Target, a stress-response A/B barrel domain-containing protein from Sordariomycetes: MTNRRLNNSCTTSILCFQITKMTVTHIVLLSFKASISQEDVKAACARFVGLKDACVDPKSGSPYILSLKGGKDNSPEGLQNGLSHGFVVEFASAADRDYYVSNDPAHQSFVKSIDGVVDKLTVLDFENGEF

Starting nanobody (VHH): QVQLVESGGGLVQAGGSLRLSCAASGRLSSILFMGWFRQAPGKEREFVAVVIWGSGYTDYAHSVKGRFTISRDNAKNTVYLQMNSLKPEDTAVYYCAVGDLDSYGKGYRYWGQGTQVTVSS

Backbone model:
């Protein structure tokens, strides 16, 4: 596992061995119920993207999400399987992803706010290169 | 305006116990988390303990784990720190802090004035 805080070449010593915390990519694909207005869809998406700033590690008080991108599907291939929006969240570690999913109060508040708004939801998580 | 009022500090012998409390009052949106920090003379302020308001999840600095317990009373917007097995190195000014819904991305927006804890050997 690579420790992203190591800026120089890694030596063979135990202290400098490339201890890799594998980044975790968290993918959320969703659709909205037909009854939900376009204005409400846009507001929900804005709240989701806003989690990048809102989710903080309460020990440091600092944001911990590395990247959060999202958007409406525009693929021409017709393989959306009924999903209309995608979001990709990057975490420095599985521990950060686990905190996000289970304990982050900003994330929990967001999840509550979309109760009854989302029609379909698919979530996949992976570490890059792990097949 | 939000105010945080700490209490419960004082002088105690090593091995003793103290219980700190901190009440948040004023115009406060939903609390996300409350925590305790401390600052000894000549040192930087350091994290001690936190509780996540909704879930009750808690976390601690390594130096206090097993000796200190953070808890909350949701109805009173109050957080407590039970400090057992106190050591001289626990001597510091202890600060309460809160992160609320309007503080997204800013961590702990409001801080108390601090309460002195002195542990004699």
């Amino acid at each position: 596992m690579t420790n992203r805080r190591l800026n120089n070449s890694c030596t063979t010593s135990i202290l400098c061995f490339q201890i890799t915390k594998m980044t975790v990519t968290h993918i959320v694909l969703l659709s909205f119920k037909a009854s939900i207005s376009q204005e409400d869809v846009k507001a929900a998406c804005a709240r989701f993207v806003g989690l990048k700033d809102a989710c903080v590690d309460p020990k440091s008080g600092s944001p911990y999400i590395l990247s959060l991108k999202g958007g409406k599907d525009n693929s021409p291939e017709g393989l959306q399987n009924g999903l209309s929006h995608g979001f990709v969240v990057e975490f420095a570690s599985a521990a950060d992803r686990d905190y996000y999913v289970s304990n982050d109060p900003a994330h929990q508040s967001f999840v509550k706010s979309i109760d009854g708004v989302v029609d379909k939801l698919t979530v996949l998580d992976f570490e890059n290169g792990e097949f | 305006q939000v105010q945080l009022v700490e209490s419960g500090g004082g002088l105690v012998q090593a091995g003793g116990s103290l219980r700190l409390s901190c009440a948040a009052s004023g115009r406060l949106s939903s609390i996300l988390f409350m925590g305790w920090f401390r600052q000894a003379p000549g040192k930087e302020r350091e994290f001690v303990a936190v509780v996540i308001w909704g879930s009750g999840y808690t976390d601690y600095a390594h130096s206090v784990k097993g000796r200190f317990t953070i808890s909350r009373d949701n109805a009173k917007n109050t957080v407590y720190l039970q400090m057992n097995s106190l050591k001289p190195e626990d001597t510091a000014v202890y600060y309460c802090a809160v992160g609320d819904l309007d503080s997204y991305g800013k961590g702990y927006r409001y801080w108390g004035q601090g309460t002195q804890v002195t542990v004699s050997s």

The site comprised a target loop (Val56, Pro58, Lys59, Ser60, Gly61) and helical residues including Asp53, Ala54, Tyr99, Asn103, Pro105 and Ala106. At the start, the nanobody's Phe33, Val50, Ile52 and Tyr108 gathered around target Pro58, with Leu32 against target Pro105. Numbering is sequential along each chain, not an antibody scheme. All structures and binding changes here were predicted, not measured.

Round 1 combined D59E in CDR2 with G105I in CDR3 and gave a large predicted loss. Binder Asp59 had formed a salt bridge with target Lys59, and Gly105 a backbone hydrogen bond with target Asp53. The variant could not be placed reliably, so the cause is uncertain, though a branched isoleucine may fit poorly where the backbones approach so closely.

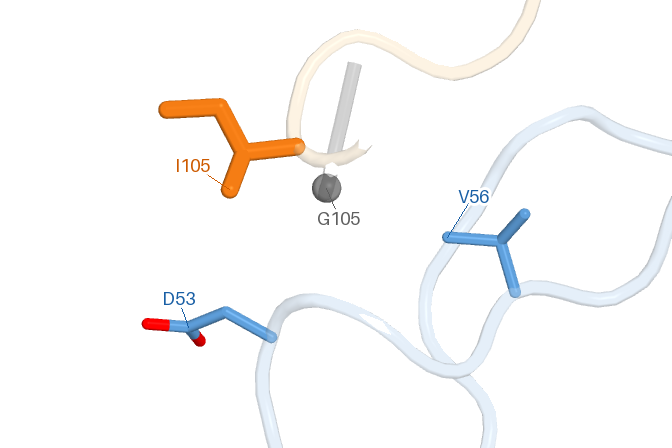
G105I beside target Asp53 and Val56, with the old side chain in gray, the new in orange and target residues in blue. The close-ups each come from a single predicted structure, whose polar contacts are dashed; a bond that most other predictions lack is treated as absent in the text.

Round 2 tried S55M, Y57R and G105T, and predicted binding was sharply reduced. In CDR2, Tyr57 had rested against target Tyr99 and Asn103, while Ser55 grazed that asparagine. No trustworthy pose emerged; removing the aromatic ring or again replacing the glycine could have been responsible.

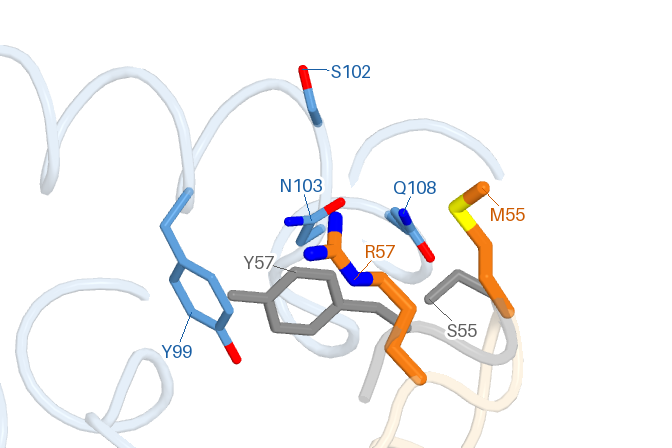
Y57R and S55M near target Tyr99, Ser102, Asn103 and Gln108.

Round 3 paired G107V with Y108K in CDR3 and outperformed the starting design in silico. Gly107 had hardly reached the target, whereas Val107 packed against target Ala54 and Val56. Lys108 gave up the tyrosine's packing and hydrogen bond at target Pro58. The pose shifted, bringing framework Phe37 onto target Lys59 and binder Lys106 into a salt bridge with target Asp53, while some earlier packing disappeared. Covering the small hydrophobic patch plausibly helped, and this double mutant became the incumbent.

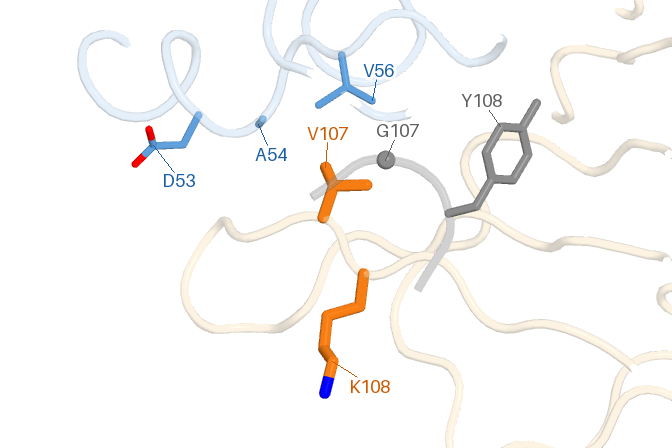
G107V and Y108K with target Asp53, Ala54 and Val56, the old binder overlaid on the new pose.

Round 4 introduced S103D and V107A, for a predicted gain. Ala107 kept the packing on target Ala54 and Val56 and added a backbone-to-backbone hydrogen bond with target Asp53, although binder Lys106 lost its salt bridge. The smaller side chain may have let the main chain settle closer. Binder position 103 made no lasting contact before or after, but a contribution cannot be excluded. Both mutations were carried forward.

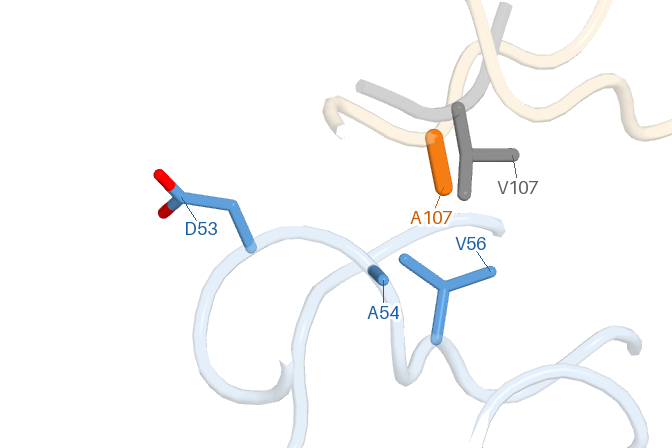
V107A against target Asp53, Ala54 and Val56.

In round 5, S55Y with A107V was predicted to be very harmful. Tyr55 gained packing on target Gln108, but with valine back at binder position 107, the backbone bond to target Asp53 vanished and the Lys106 salt bridge returned. That suggested the backbone bond was worth more than the salt bridge, though the tyrosine may have carried its own cost.

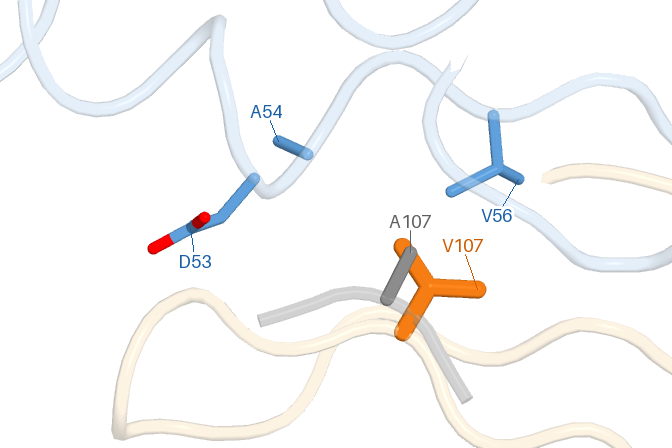
A107V beside target Asp53, Ala54 and Val56.

Round 6 put A107V with Y57T and underperformed the incumbent in silico. The same exchange of backbone bond for salt bridge occurred at target Asp53, and the short Thr57 only brushed target Asn103, where tyrosine had packed. This again pointed toward alanine at binder position 107, without isolating it.

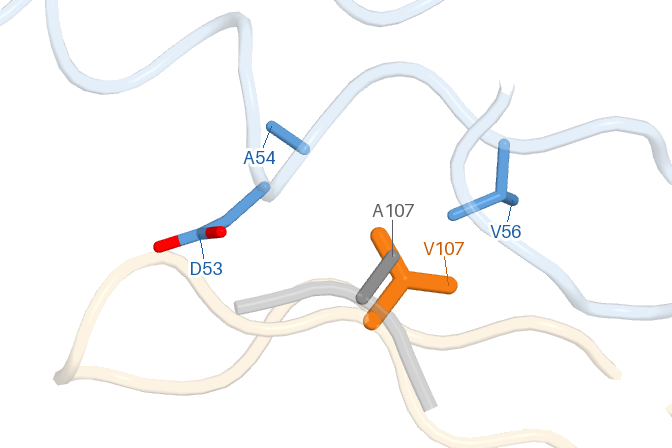
Target Asp53, Ala54 and Val56 around the A107V mutation.

Round 7 made two CDR3 mutations, G105S and R109K, which were expected to reduce affinity greatly. In the incumbent, Arg109 hydrogen-bonded to the backbone of target Pro58, Lys59 and Ser60, but Lys109 merely skimmed that loop. Lysine keeps the charge yet lacks the broad guanidinium group that can engage several carbonyls at once, a likely source of the loss. Ser105, like the glycine, made only faint contact.

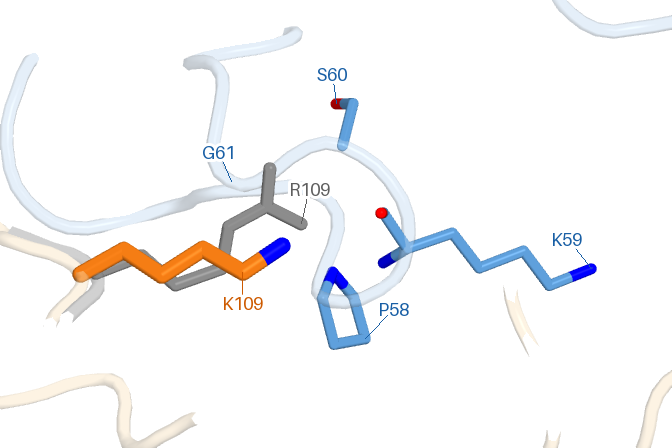
R109K along the target loop from Pro58 to Gly61.

Round 8 brought L32N, F33W and R109V together, and the predicted loss was large. In CDR1, Leu32 had lain against target Pro105 and Ala106, and Phe33 against target Val56 and Pro58. With no dependable pose, the suspects remained a polar residue on a nonpolar patch, an oversized ring and the missing arginine hydrogen bonds.

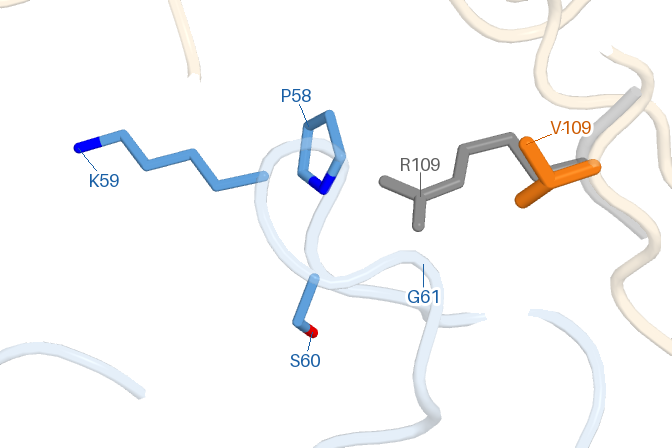
R109V by target Pro58 to Gly61, with the variant overlaid on the earlier design's pose.

With S55R and R109L in round 9, predicted binding was much reduced. Leu109, whose side chain cannot donate hydrogen bonds, retained only a glancing contact with target Gly61. Arg55 scarcely reached target Ser102 and Gln108, so it apparently offered little in return.

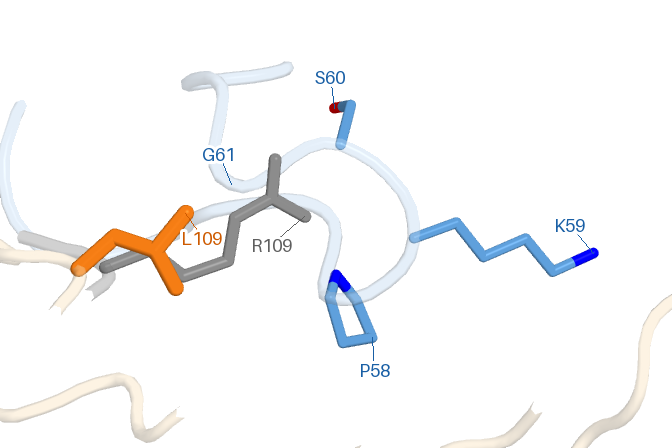
R109L next to target Pro58, Lys59, Ser60 and Gly61.

Round 10 tested L32A, I52V and A107K, which underperformed by a wide margin in silico. Ala32 no longer reached target Ala106, and Lys107 lost both the backbone bond to target Asp53 and the packing on Ala54. The pose moved: Val52 and its CDR2 neighbors gained contacts around target Tyr99 and Asn103, while binder Arg109 lost hydrogen bonds to the loop. Extra CDR2 contact seemingly could not replace the CDR3 anchoring.

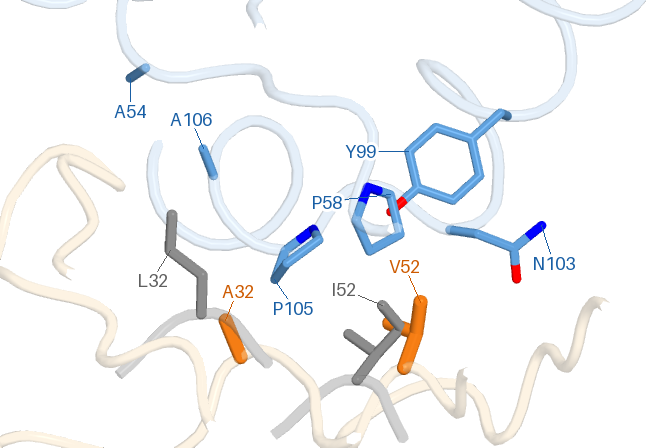
I52V and L32A among target Pro58, Tyr99, Asn103, Pro105 and Ala106.

Round 11, I52Y with K106A, was predicted to be harmful. Tyr52 hydrogen-bonded to target Tyr99 and packed on it and Pro58, but gave up the isoleucine's contact with target Pro105. Binder Tyr57 also came away from target Asn103. Binder position 106 was marginal as either lysine or alanine, so the contacts did not clearly explain the result.

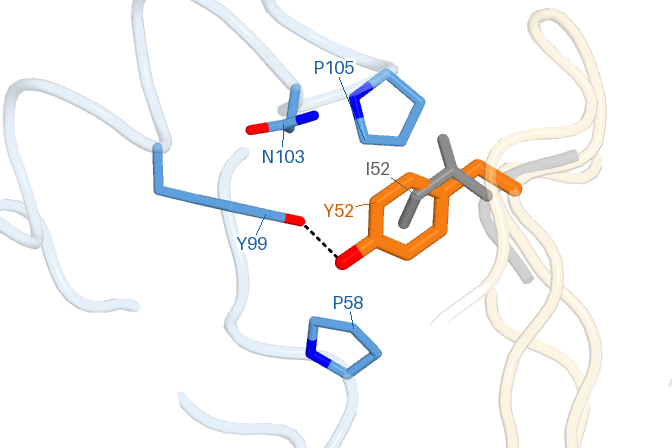
I52Y with target Pro58, Tyr99, Asn103 and Pro105.

Round 12 combined L32I, K106R and R109Y and was expected to reduce affinity substantially. Ile32 held target Pro105 but not Ala106, and Arg106 stayed peripheral. Tyr109 kept a hydrogen bond to the backbone of target Pro58, without those to Lys59 and Ser60. A lone hydroxyl was probably a poor substitute for guanidinium.

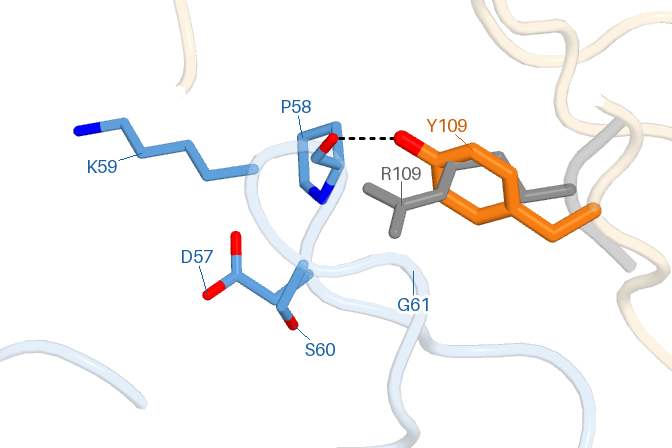
R109Y beside the target stretch from Asp57 to Gly61.

In round 13, D59K and G105H produced a large predicted loss. No reliable complex was obtained. The charge reversal would have set a binder lysine against target Lys59, replacing attraction with likely repulsion, and histidine added bulk where CDR3 may need glycine's flexibility.

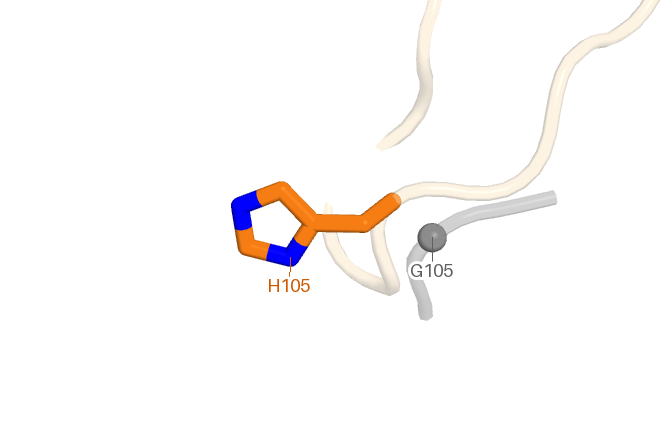
G105H, with no target residue near enough to be drawn.

Round 14 applied F33L, D59Q and R109Y, and predicted binding was heavily reduced. This variant also lacked a credible pose. It removed the ring lying on target Val56 and Pro58, the charge facing target Lys59 and the arginine that bound the loop backbone, any of which might have mattered.

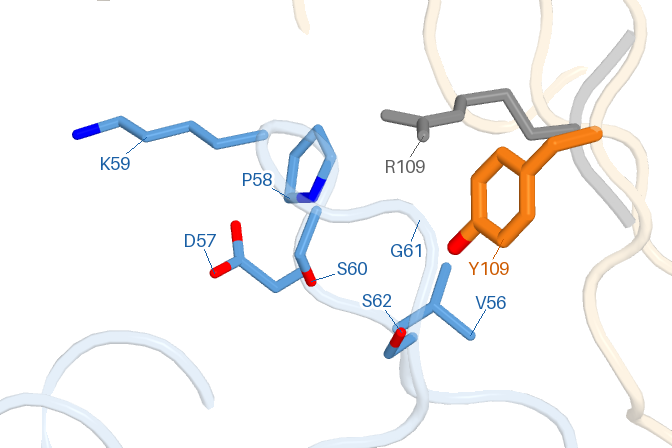
R109Y near target Val56 to Ser62, with the variant superimposed on the earlier design's pose.

Round 15 combined I52Y, S55T and G99F, and predicted binding was improved. In CDR3, Gly99 had made no stable contact, whereas Phe99 lay against target Pro58 and Gly61. Tyr52 again hydrogen-bonded to target Tyr99, this time keeping the contact with target Pro105, while Thr55 remained at the fringe. Binder Phe33 traded target Val56 for Pro105, and Arg109 was left only brushing the loop. Since I52Y had also appeared in a losing variant, the new phenylalanine was a tempting explanation, but it was never tested alone. All three mutations entered the incumbent.

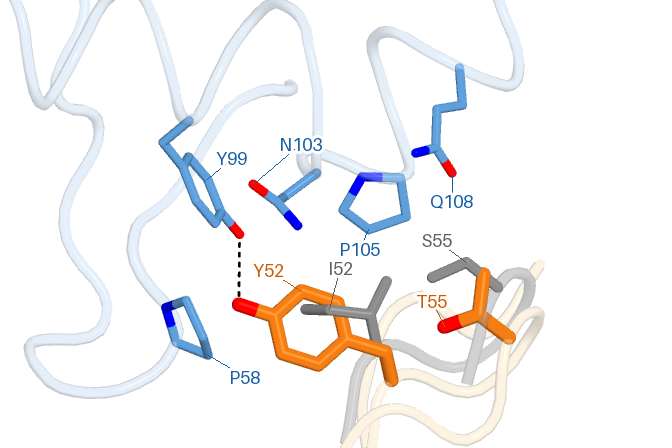
I52Y and S55T near target Pro58, Tyr99, Asn103, Pro105 and Gln108.

Round 16 tried D59S, F99W and R109K, which strongly underperformed that incumbent in silico. Ser59 made a hydrogen bond to target Lys59 in place of the salt bridge, and Trp99 packed on target Val56 instead of Pro58. Binder Leu101, Lys106 and Ala107 lost contacts with target Asp53 and Ala54, including the backbone bond, perhaps because the larger indole displaced CDR3. Lys109, like the arginine before it, made little contact.

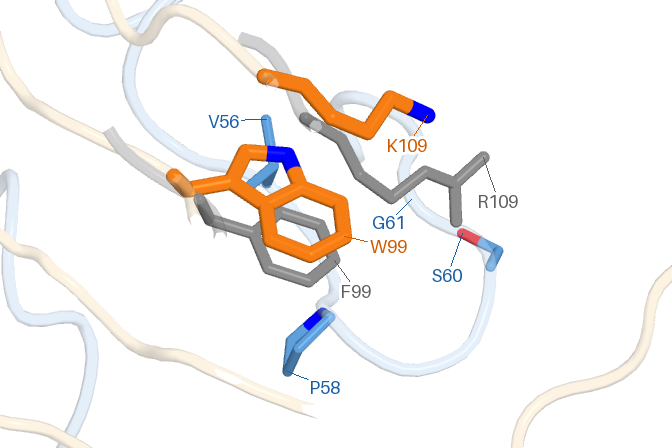
F99W and R109K with target Val56, Pro58, Ser60 and Gly61.

The best design overall came from round 15. It carried I52Y, S55T, G99F, S103D, G107A and Y108K, and its modelled interface was confident, with a large predicted gain over the start.

Final sequence: QVQLVESGGGLVQAGGSLRLSCAASGRLSSILFMGWFRQAPGKEREFVAVVYWGTGYTDYAHSVKGRFTISRDNAKNTVYLQMNSLKPEDTAVYYCAVFDLDDYGKAKRYWGQGTQVTVSS

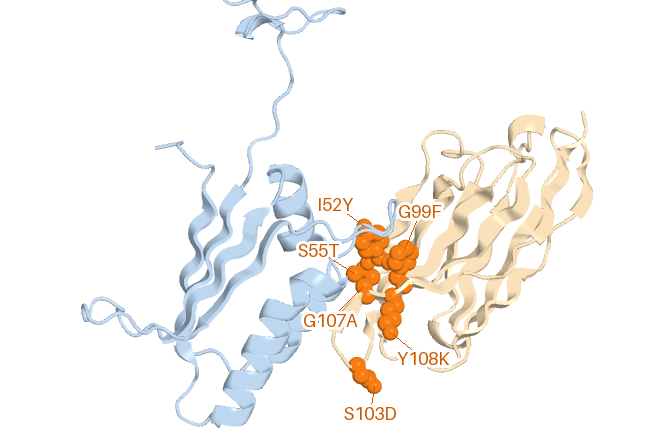
The whole final complex, with the target in pale blue, the binder in pale orange and side chains that differ from the start as orange spheres.

Overall, the predictions favored a binder that covered the target's Pro58 and Pro105 with hydrophobic and aromatic side chains: Phe33, Val50 and Phe99 on the first, and Leu32, Phe33 and Tyr52 on the second. Polar contacts completed the fit. Binder Tyr52 hydrogen-bonded to target Tyr99, and binder Asp59 paired with target Lys59, which framework Phe47 also packed against. At target Asp53 and Ala54, the preference was for a small alanine at binder position 107, able to pack while allowing a backbone hydrogen bond, supported by Leu101 and Lys106.

On the binder, the predictions disfavored enlarging Ala107 or replacing Leu32, Phe33, Asp59, Gly105 or Arg109, even conservatively. Arginine's loop hydrogen bonds had faded in the final design, so its role there was less clear. Because every round changed several residues, these are recurring patterns rather than isolated effects. The most consistent thing to avoid was picking up peripheral contacts at the expense of the backbone bond to target Asp53 or the hold on the target's Pro58 loop.